Fitting a nanobody to a DUF2584 domain

How do you cover a patch of greasy side chains without stranding the polar backbone that runs through it? That is the problem posed by this site on a DUF2584 domain-containing protein from Fictibacillus, where leucine, methionine and aromatic residues sit among strands and loops offering hydrogen bonds. All structures and outcomes here are computed, so experiments could tell a different story.

Target: MNMPFTMHTCILTNGSEKRIEGNTFKLEIEGYHLYVLNNLQTVQKTEKSQPAGKAKVTEITWRENKTQITYELVDLHNVN

Starting nanobody: QVQLVESGGGLVQAGGSLRLSCAASGSNFTIIAMGWYRQAPGKERELVAAILSNGGINYADSVKGRFTISRDNAKNTVYLQMNSLKPEDTAVYYCNFLLLIGSSDPGKIRGYWGKGTPVTVSS

Predicted structure:
């Protein structure tokens, strides 16, 4: 199993995110990925999509070649 | 537990250089990434540079070619060499370590922040 070569600065959801409560979401991704923690980054569906907002990743768990992140949506982009 | 000790900030004239250092102390952790963020007055904290345990490096576009991140694995220390400093580089600089806690299956990634070191670049 390989460690990630990059730290993601954008959350790409591909529609797979699940709301847990309020503005808290969980997302599961194949492979081991690393994100900036507790710092704002954009969130969007795909690389070609407009940003849906900004969020902070608060937790990253690696298990069984999968990454689960928890993120808090902080700012909604209605005009960006 | 984990403690981060930062050094190297200060006041410098535009065009000058500074070198920041940040060392992690403690035990029972695996370092996954080390990096530097900065926060200017009235702005959000932004990633400046990161170095991952496998050697991957990221830079913010605004600092490419001027800043160099490096590390000393034996000392659990990350460095930021800042050259050709500009007034817009003025900020509080924070080191950040991402540590793997537990086994890699499952493992949790936790982030630790330094207290910050001010850098002022005068024109």
């Amino acid at each position: 199993m390989n460690m990630p070569f990059t730290m993601h600065t954008c959350i790409l959801t591909n529609g797979s995110e699940k709301r847990i409560e309020g503005n808290t979401f969980k997302l599961e991704i194949e492979g081991y990925h690393l994100y900036v923690l507790n710092n704002l980054q954009t969130v969007q569906k795909t690389e070609k999509s407009q940003p849906a907002g900004k969020a902070k990743v608060t937790e990253i768990t690696w298990r069984e070649n999968k990454t689960q992140i928890t993120y808090e949506l902080v700012d909604l982009h209605n005009v960006n | 537990q984990v403690q981060l000790v930062e050094s190297g900030g200060g006041l410098v004239q535009a065009g000058g250089s500074l070198r920041l250092s940040c060392a992690a102390s403690g035990s029972n952790f695996t370092i996954i990434a080390m990096g530097w963020y900065r926060q200017a007055p009235g702005k959000e904290r932004e990633l400046v540079a990161a170095i991952l345990s496998n050697g991957g490096i990221n830079y913010a576009d605004s600092v490419k070619g001027r800043f160099t991140i490096s590390r000393d694995n034996a000392k659990n220390t990350v460095y930021l060499q800042m050259n050709s400093l500009k007034p817009e580089d003025t900020a509080v600089y924070y080191c950040n370590f991402l540590l793997l806690i537990g086994s890699s299956d499952p493992g949790k990634i936790r982030g630790y922040w330094g207290k910050g070191t001010p850098v002022t670049v005068s024109s």

Numbering is sequential along each chain, with no antibody scheme. Every mutation is in the binder, and each mutant is compared with the reference, the best design so far. At the start, CDR1 and CDR2 lie against the target's N-terminal stretch, the framework meets its loop around Val36, and CDR3 pairs with its strand at Ile60 and Trp62.

Changing asparagine 58 to tryptophan in CDR2 is predicted to be very harmful. Asn58 only grazes the target's Met7, and with tryptophan there the model finds no reliable binding arrangement. The large ring may not fit.

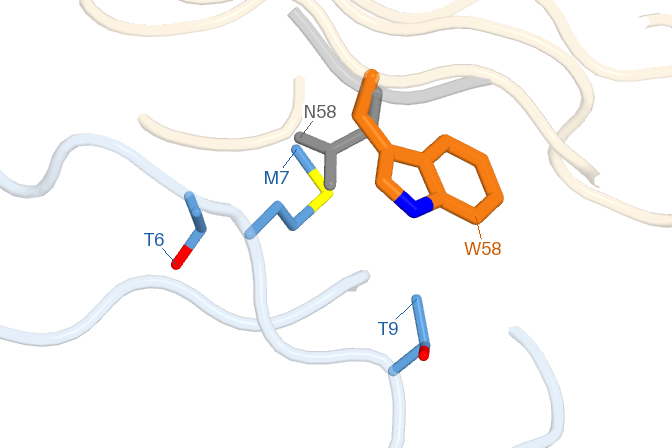
Asparagine 58 to tryptophan, overlaid on the earlier pose near target Thr6, Met7 and Thr9, with the old side chain gray, the new one orange and target residues blue. Throughout, dashed lines are the polar contacts of just the one model drawn; only those that persist from model to model count as bonds in the text.

Leucine 98 to glutamine, in CDR3, is predicted to be helpful. Leucine rests against the target's Leu34 and Leu37, whereas glutamine hydrogen bonds to the backbone of target Tyr35 and Leu37. Its amide probably satisfies polar groups that a hydrocarbon can only cover. Binder Ile32 and Asn54 also gain contacts with target Phe5. This mutant becomes the reference.

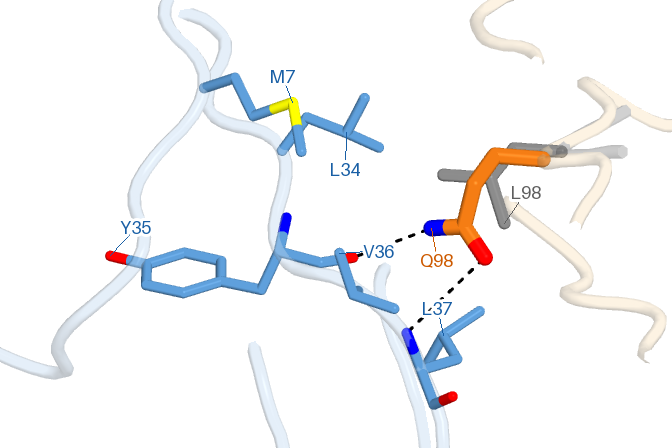
Leucine 98 to glutamine, with target Leu34, Tyr35, Val36 and Leu37.

Swapping asparagine 54 to tyrosine in CDR2 is predicted to be harmless, though no improvement. Asparagine touches the target's Phe5 and hydrogen bonds to its backbone, while tyrosine leans on target Met3 instead. That looks like an even trade, and Asn54 stays.

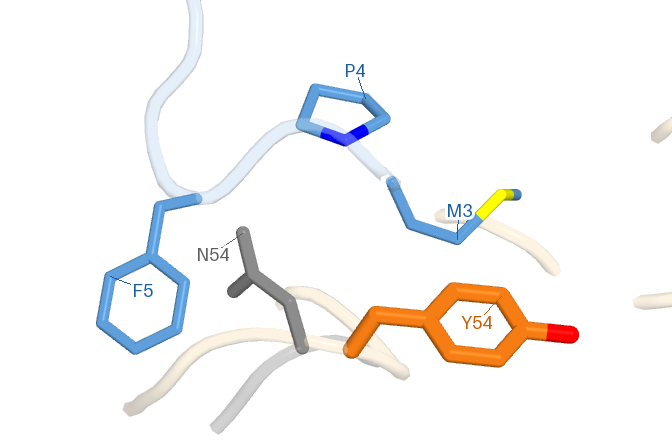
Asparagine 54 to tyrosine, with target Met3, Pro4 and Phe5.

Four mutations come together next: asparagine 54 to isoleucine, leucine 100 to isoleucine, serine 104 to glycine and glycine 111 to serine. The combination is predicted to be very harmful, leaving no convincing complex. Isoleucine cannot make Asn54's hydrogen bond, but tyrosine does without it too. The other three positions, all in CDR3, hardly touch the target, so the contacts single out no cause.

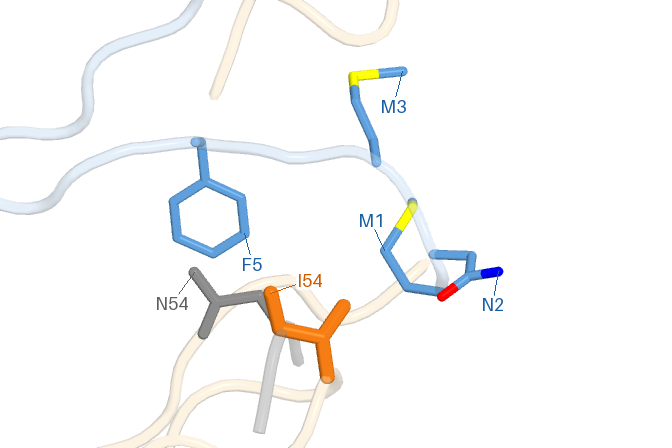
Asparagine 54 to isoleucine, overlaid on the earlier pose near target Met3 and Phe5.

With isoleucine 109 to glutamate in CDR3, the prediction is severe harm. Isoleucine sits against the target's Leu37, Ile60 and Trp62. Glutamate keeps those neighbors and the backbone bond to Ile60, but this likely buries a charge in an oily spot. CDR2 also loses its hold on target Phe5.

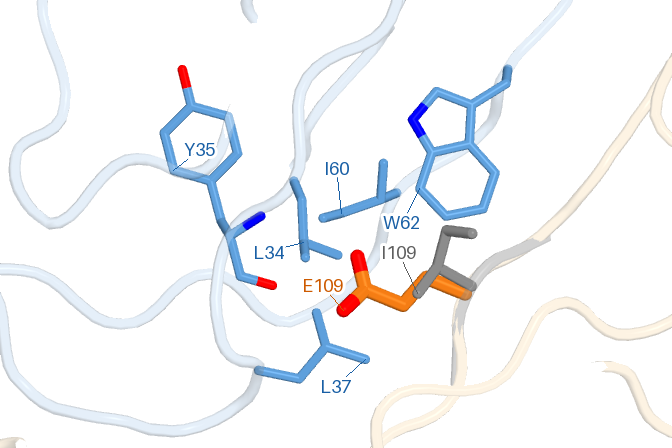
Isoleucine 109 to glutamate, with target Leu34, Leu37, Ile60 and Trp62.

Another mutant combines asparagine 28 to serine, isoleucine 32 to leucine, leucine 100 to isoleucine and glycine 107 to aspartate, and is predicted to be helpful. In CDR1, Leu32 keeps isoleucine's contacts with target Phe5, Leu34 and Trp62 and adds Met1. In CDR3, Asp107 retains the backbone bond to Trp62 and now packs against that residue too. Positions 28 and 100 make little or no contact, and binder Asp105 lets go of target Arg63 and Glu64. The added packing may explain the gain, but no single mutation can take credit. All four enter the reference.

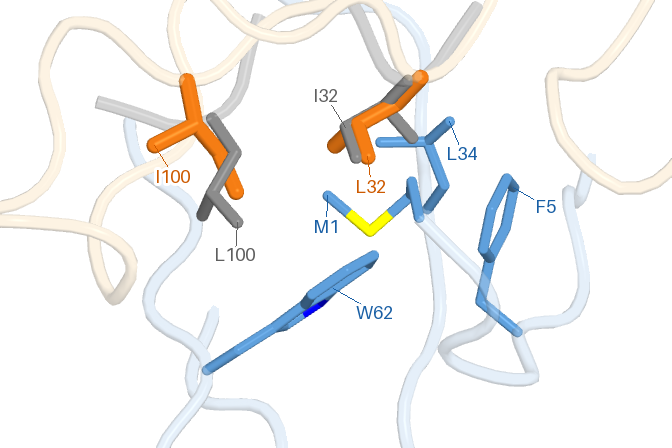
Isoleucine 32 to leucine and leucine 100 to isoleucine, with target Met1, Phe5, Leu34 and Trp62.

Taking glycine 111 to tryptophan in CDR3 is predicted to be highly harmful. Glycine just brushes the target's Leu37, and the mutant has no dependable docked structure. What looks like a gap may be far too small for an indole.

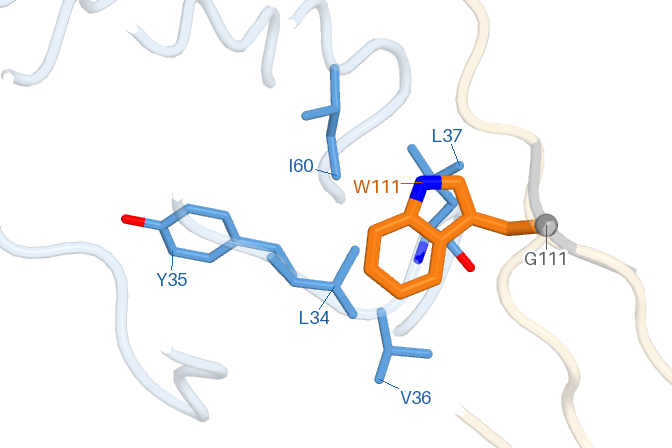
Glycine 111 to tryptophan, overlaid on the earlier pose near target Leu34, Leu37 and Ile60.

Isoleucine 109 to leucine is also predicted to be very harmful. Leucine touches target Phe5 and Trp62 but loses both the packing and the backbone bond with Ile60, while binder Leu32 and Gln98 come off target Leu34. Being hydrophobic is apparently not enough. Isoleucine branches at the beta carbon, which favors strand geometry and may help hold this pairing.

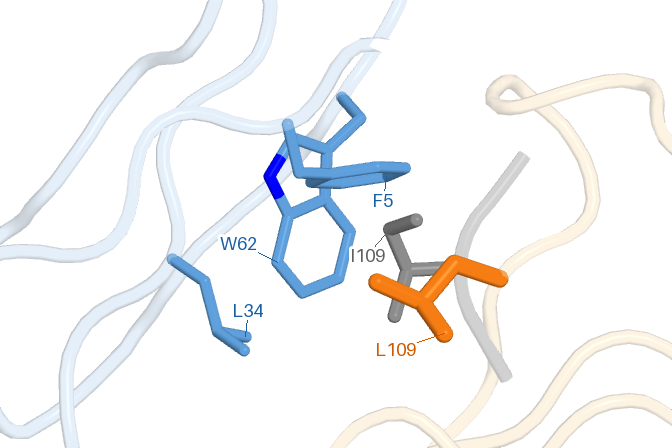
Isoleucine 109 to leucine, with the old binder overlaid on the new pose, near target Phe5, Leu34 and Trp62.

For leucine 32 to phenylalanine, the predicted effect is strongly harmful. Leucine nestles among the target's Met1, Phe5, Leu34 and Trp62, and with phenylalanine the model cannot place the binder confidently. A broad, rigid ring probably crowds this cluster.

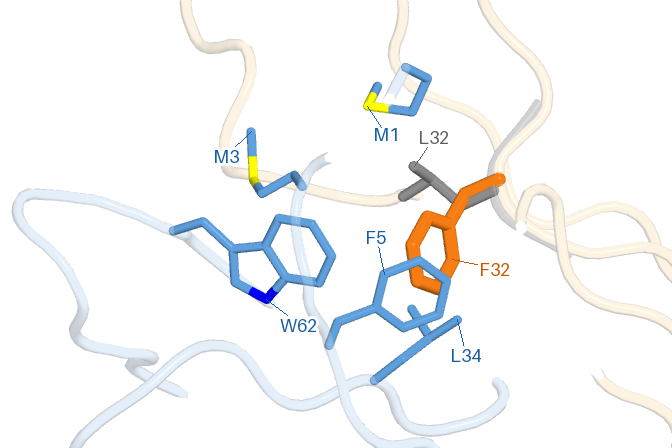
Leucine 32 to phenylalanine, overlaid on the earlier pose near target Met1, Phe5, Leu34 and Trp62.

Alanine 33 to methionine, next door in CDR1, is predicted to be neutral. Alanine scarcely reaches target Met7 and Leu34, while methionine settles against Met7 and Val36. There seems to be room, but filling it brings no clear benefit, so the reference keeps Ala33.

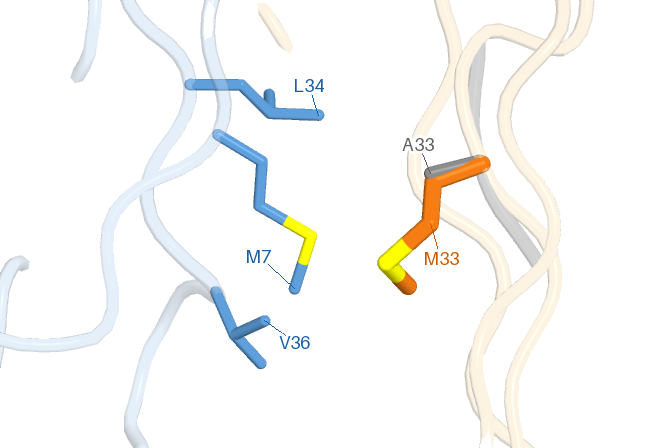
Alanine 33 to methionine, with target Met7, Leu34 and Val36.

Mutating leucine 32 to tyrosine is predicted to do great harm. Leucine's snug contacts give way to no trustworthy complex. As with phenylalanine, ring size is a likely cause, and the hydroxyl offers no rescue.

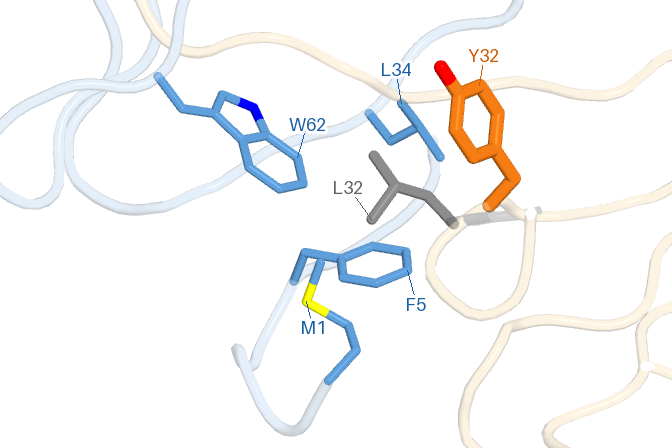
Leucine 32 to tyrosine, overlaid on the earlier pose near target Met1, Phe5, Leu34 and Trp62.

Together, leucine 32 to isoleucine, aspartate 107 to asparagine, isoleucine 109 to leucine and arginine 110 to lysine are predicted to be very harmful. Position 32 loses target Met1 and Phe5, but the three CDR3 positions keep their contacts, including Leu109's backbone bond to target Ile60. Leu109 is a suspect because it fares badly alone, though the contacts explain little of so large a drop.

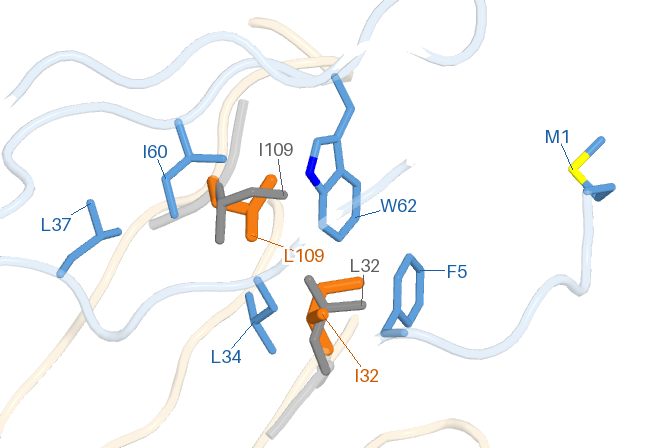
Isoleucine 109 to leucine and leucine 32 to isoleucine, with target Phe5, Leu34, Ile60 and Trp62.

Glycine 111 to arginine is predicted to be severely harmful. The light touch on target Leu37 is replaced by no credible binding mode. Arginine is flexible, but it probably brings too much bulk, as well as charge, to this hydrophobic corner.

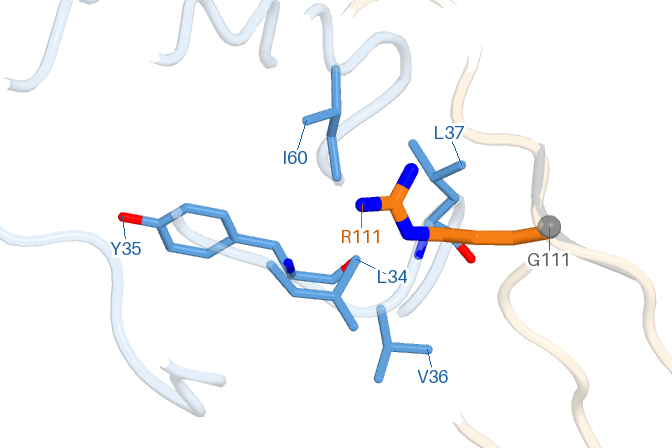
Glycine 111 to arginine, overlaid on the earlier pose near target Leu34, Leu37 and Ile60.

A mutant carrying threonine 30 to tyrosine, leucine 52 to tryptophan, glutamine 98 to valine and aspartate 107 to glutamine is predicted to be very harmful. Tyr30 gains packing on target Met1, and Trp52 trades target Phe5 for Leu34 and Val36. But Val98 cannot hydrogen bond to the target's Tyr35 backbone, and Gln107 keeps only its backbone bond to target Trp62. The binder shifts, breaking its Glu44 salt bridge to target Lys54 and its Trp113 contacts with target Val36 and Leu37. The new packing seems a poor exchange, whichever mutation drives the move.

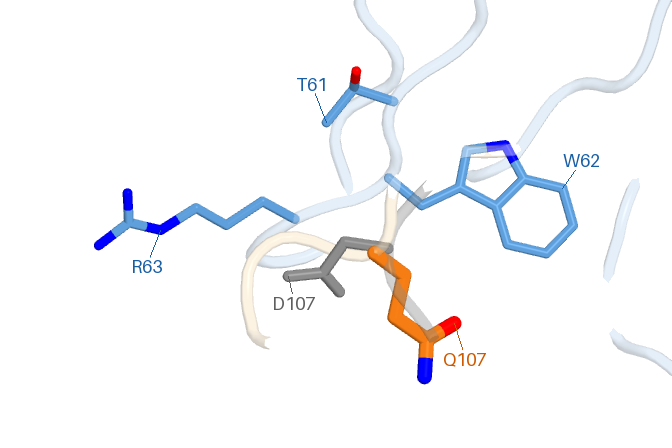
Aspartate 107 to glutamine, with target Thr61, Trp62 and Arg63.

The prediction for glycine 111 to isoleucine is strongly harmful. Isoleucine should suit the neighboring target Leu37 chemically, yet no well-defined complex emerges. That points to space, more than polarity, as the limit.

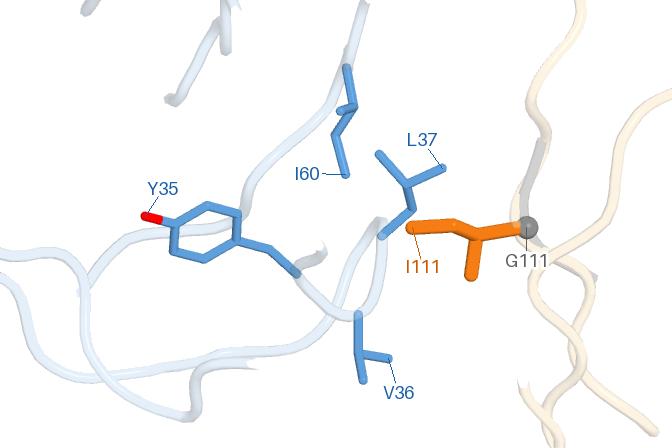
Glycine 111 to isoleucine, overlaid on the earlier pose near target Val36, Leu37 and Ile60.

Combining leucine 32 to asparagine, serine 53 to glycine, glutamine 98 to asparagine and aspartate 107 to serine is predicted to be very harmful. The docking becomes uncertain, so any explanation is tentative. Asn32 would put an amide in a hydrophobic cluster, and Asn98, one carbon shorter than glutamine, may not reach the target's Tyr35 backbone.

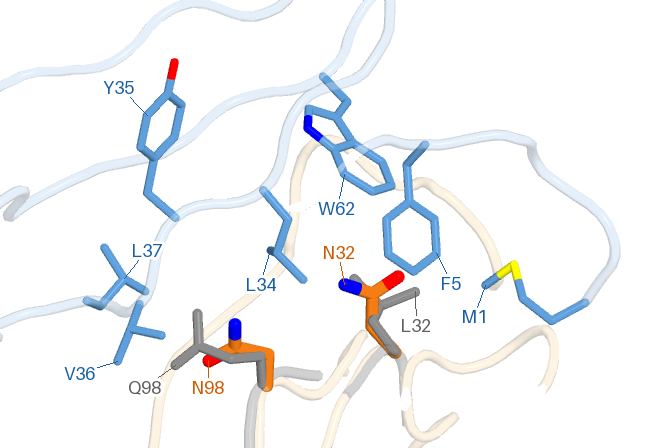
Glutamine 98 to asparagine and leucine 32 to asparagine, overlaid on the earlier pose near target Phe5, Leu34, Tyr35 and Trp62.

Aspartate 107 to proline is predicted to be harmful, if more moderately. The backbone bond and packing with target Trp62 disappear, leaving glancing contacts along that strand. Proline has no backbone NH and restricts the chain's shape, either of which could spoil the pairing.

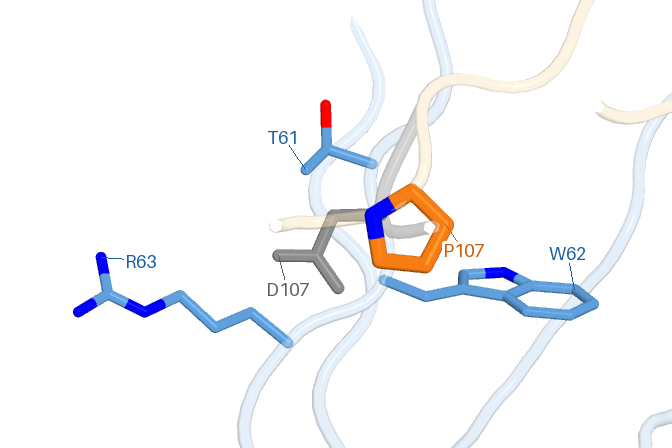
Aspartate 107 to proline, with target Thr61, Trp62 and Arg63.

Glycine 111 to alanine is predicted to be harmless, without being a gain. The methyl group turns a grazing contact with target Leu37 into real packing, while binder Trp113 loses its hydrogen bond to that residue's backbone. A methyl apparently fits where larger groups do not. Gly111 remains in the reference.

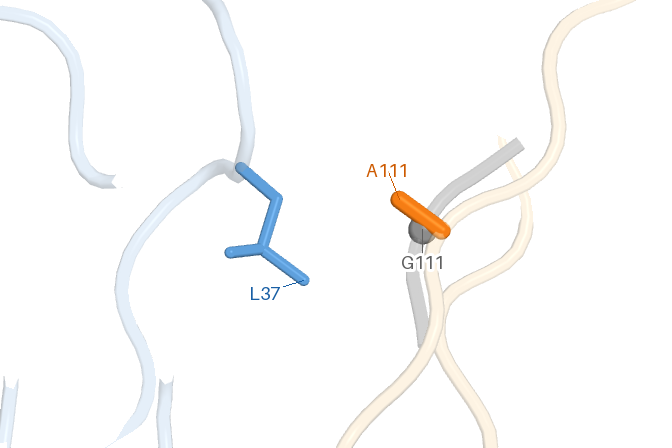
Glycine 111 to alanine, with target Leu37.

Leucine 32 to histidine, asparagine 96 to glutamine, isoleucine 109 to arginine and arginine 110 to lysine are jointly predicted to be very harmful. No reliable complex forms in the model. Positions 96 and 110 barely meet the target, so the likelier causes are a polar ring at 32 and a charge at 109, both facing hydrophobic residues.

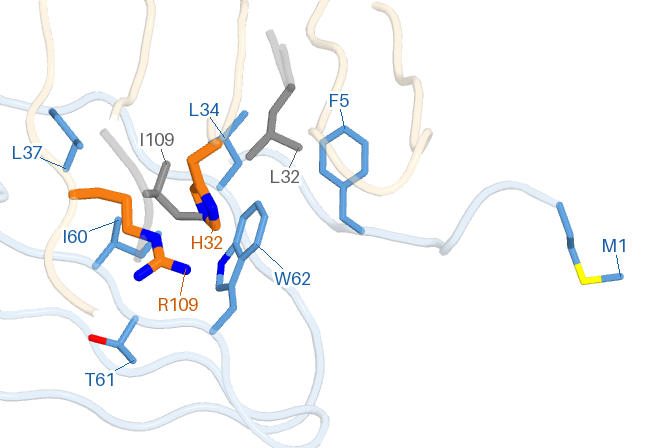
Isoleucine 109 to arginine and leucine 32 to histidine, with target Phe5, Leu34, Ile60 and Trp62.

The best design overall carries Ser28, Leu32, Gln98, Ile100 and Asp107. It is predicted to be far better than the start, with a confidently modelled interface.

Final nanobody: QVQLVESGGGLVQAGGSLRLSCAASGSSFTILAMGWYRQAPGKERELVAAILSNGGINYADSVKGRFTISRDNAKNTVYLQMNSLKPEDTAVYYCNFQLIIGSSDPDKIRGYWGKGTPVTVSS

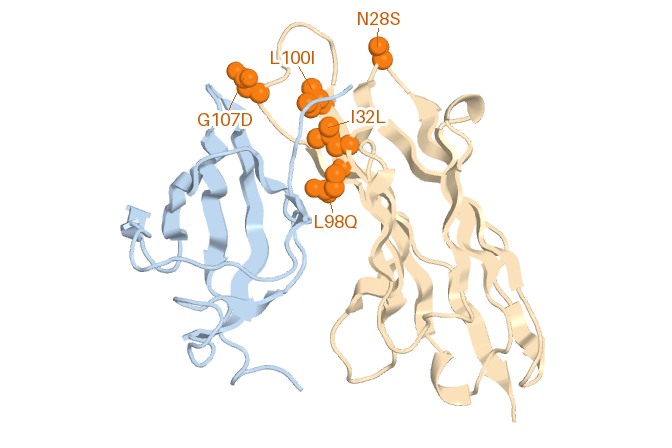
The final complex, with the target pale blue, the binder pale orange and side chains that differ from the start as orange spheres.

For this target, the predictions favor a medium aliphatic side chain at binder position 32, with leucine in the best design, against target Met1, Phe5, Leu34 and Trp62. They favor glutamine at 98 to reach the backbone around target Tyr35, and isoleucine specifically at 109. Positions 107 and 109 should keep their backbone pairing with target Trp62 and Ile60, and 111 should stay as small as glycine or alanine.

Around that core, binder Leu52 and Asn54 hold target Phe5, and framework Tyr37 and Trp113 cover target Val36. Binder Glu44 and Lys108 form salt bridges with target Lys54 and Glu59, respectively. Positions 33 and 54 allow some variation. The predictions argue against aromatic rings at 32, tryptophan at 58, proline at 107, charge or even leucine at 109, and bulk at 111.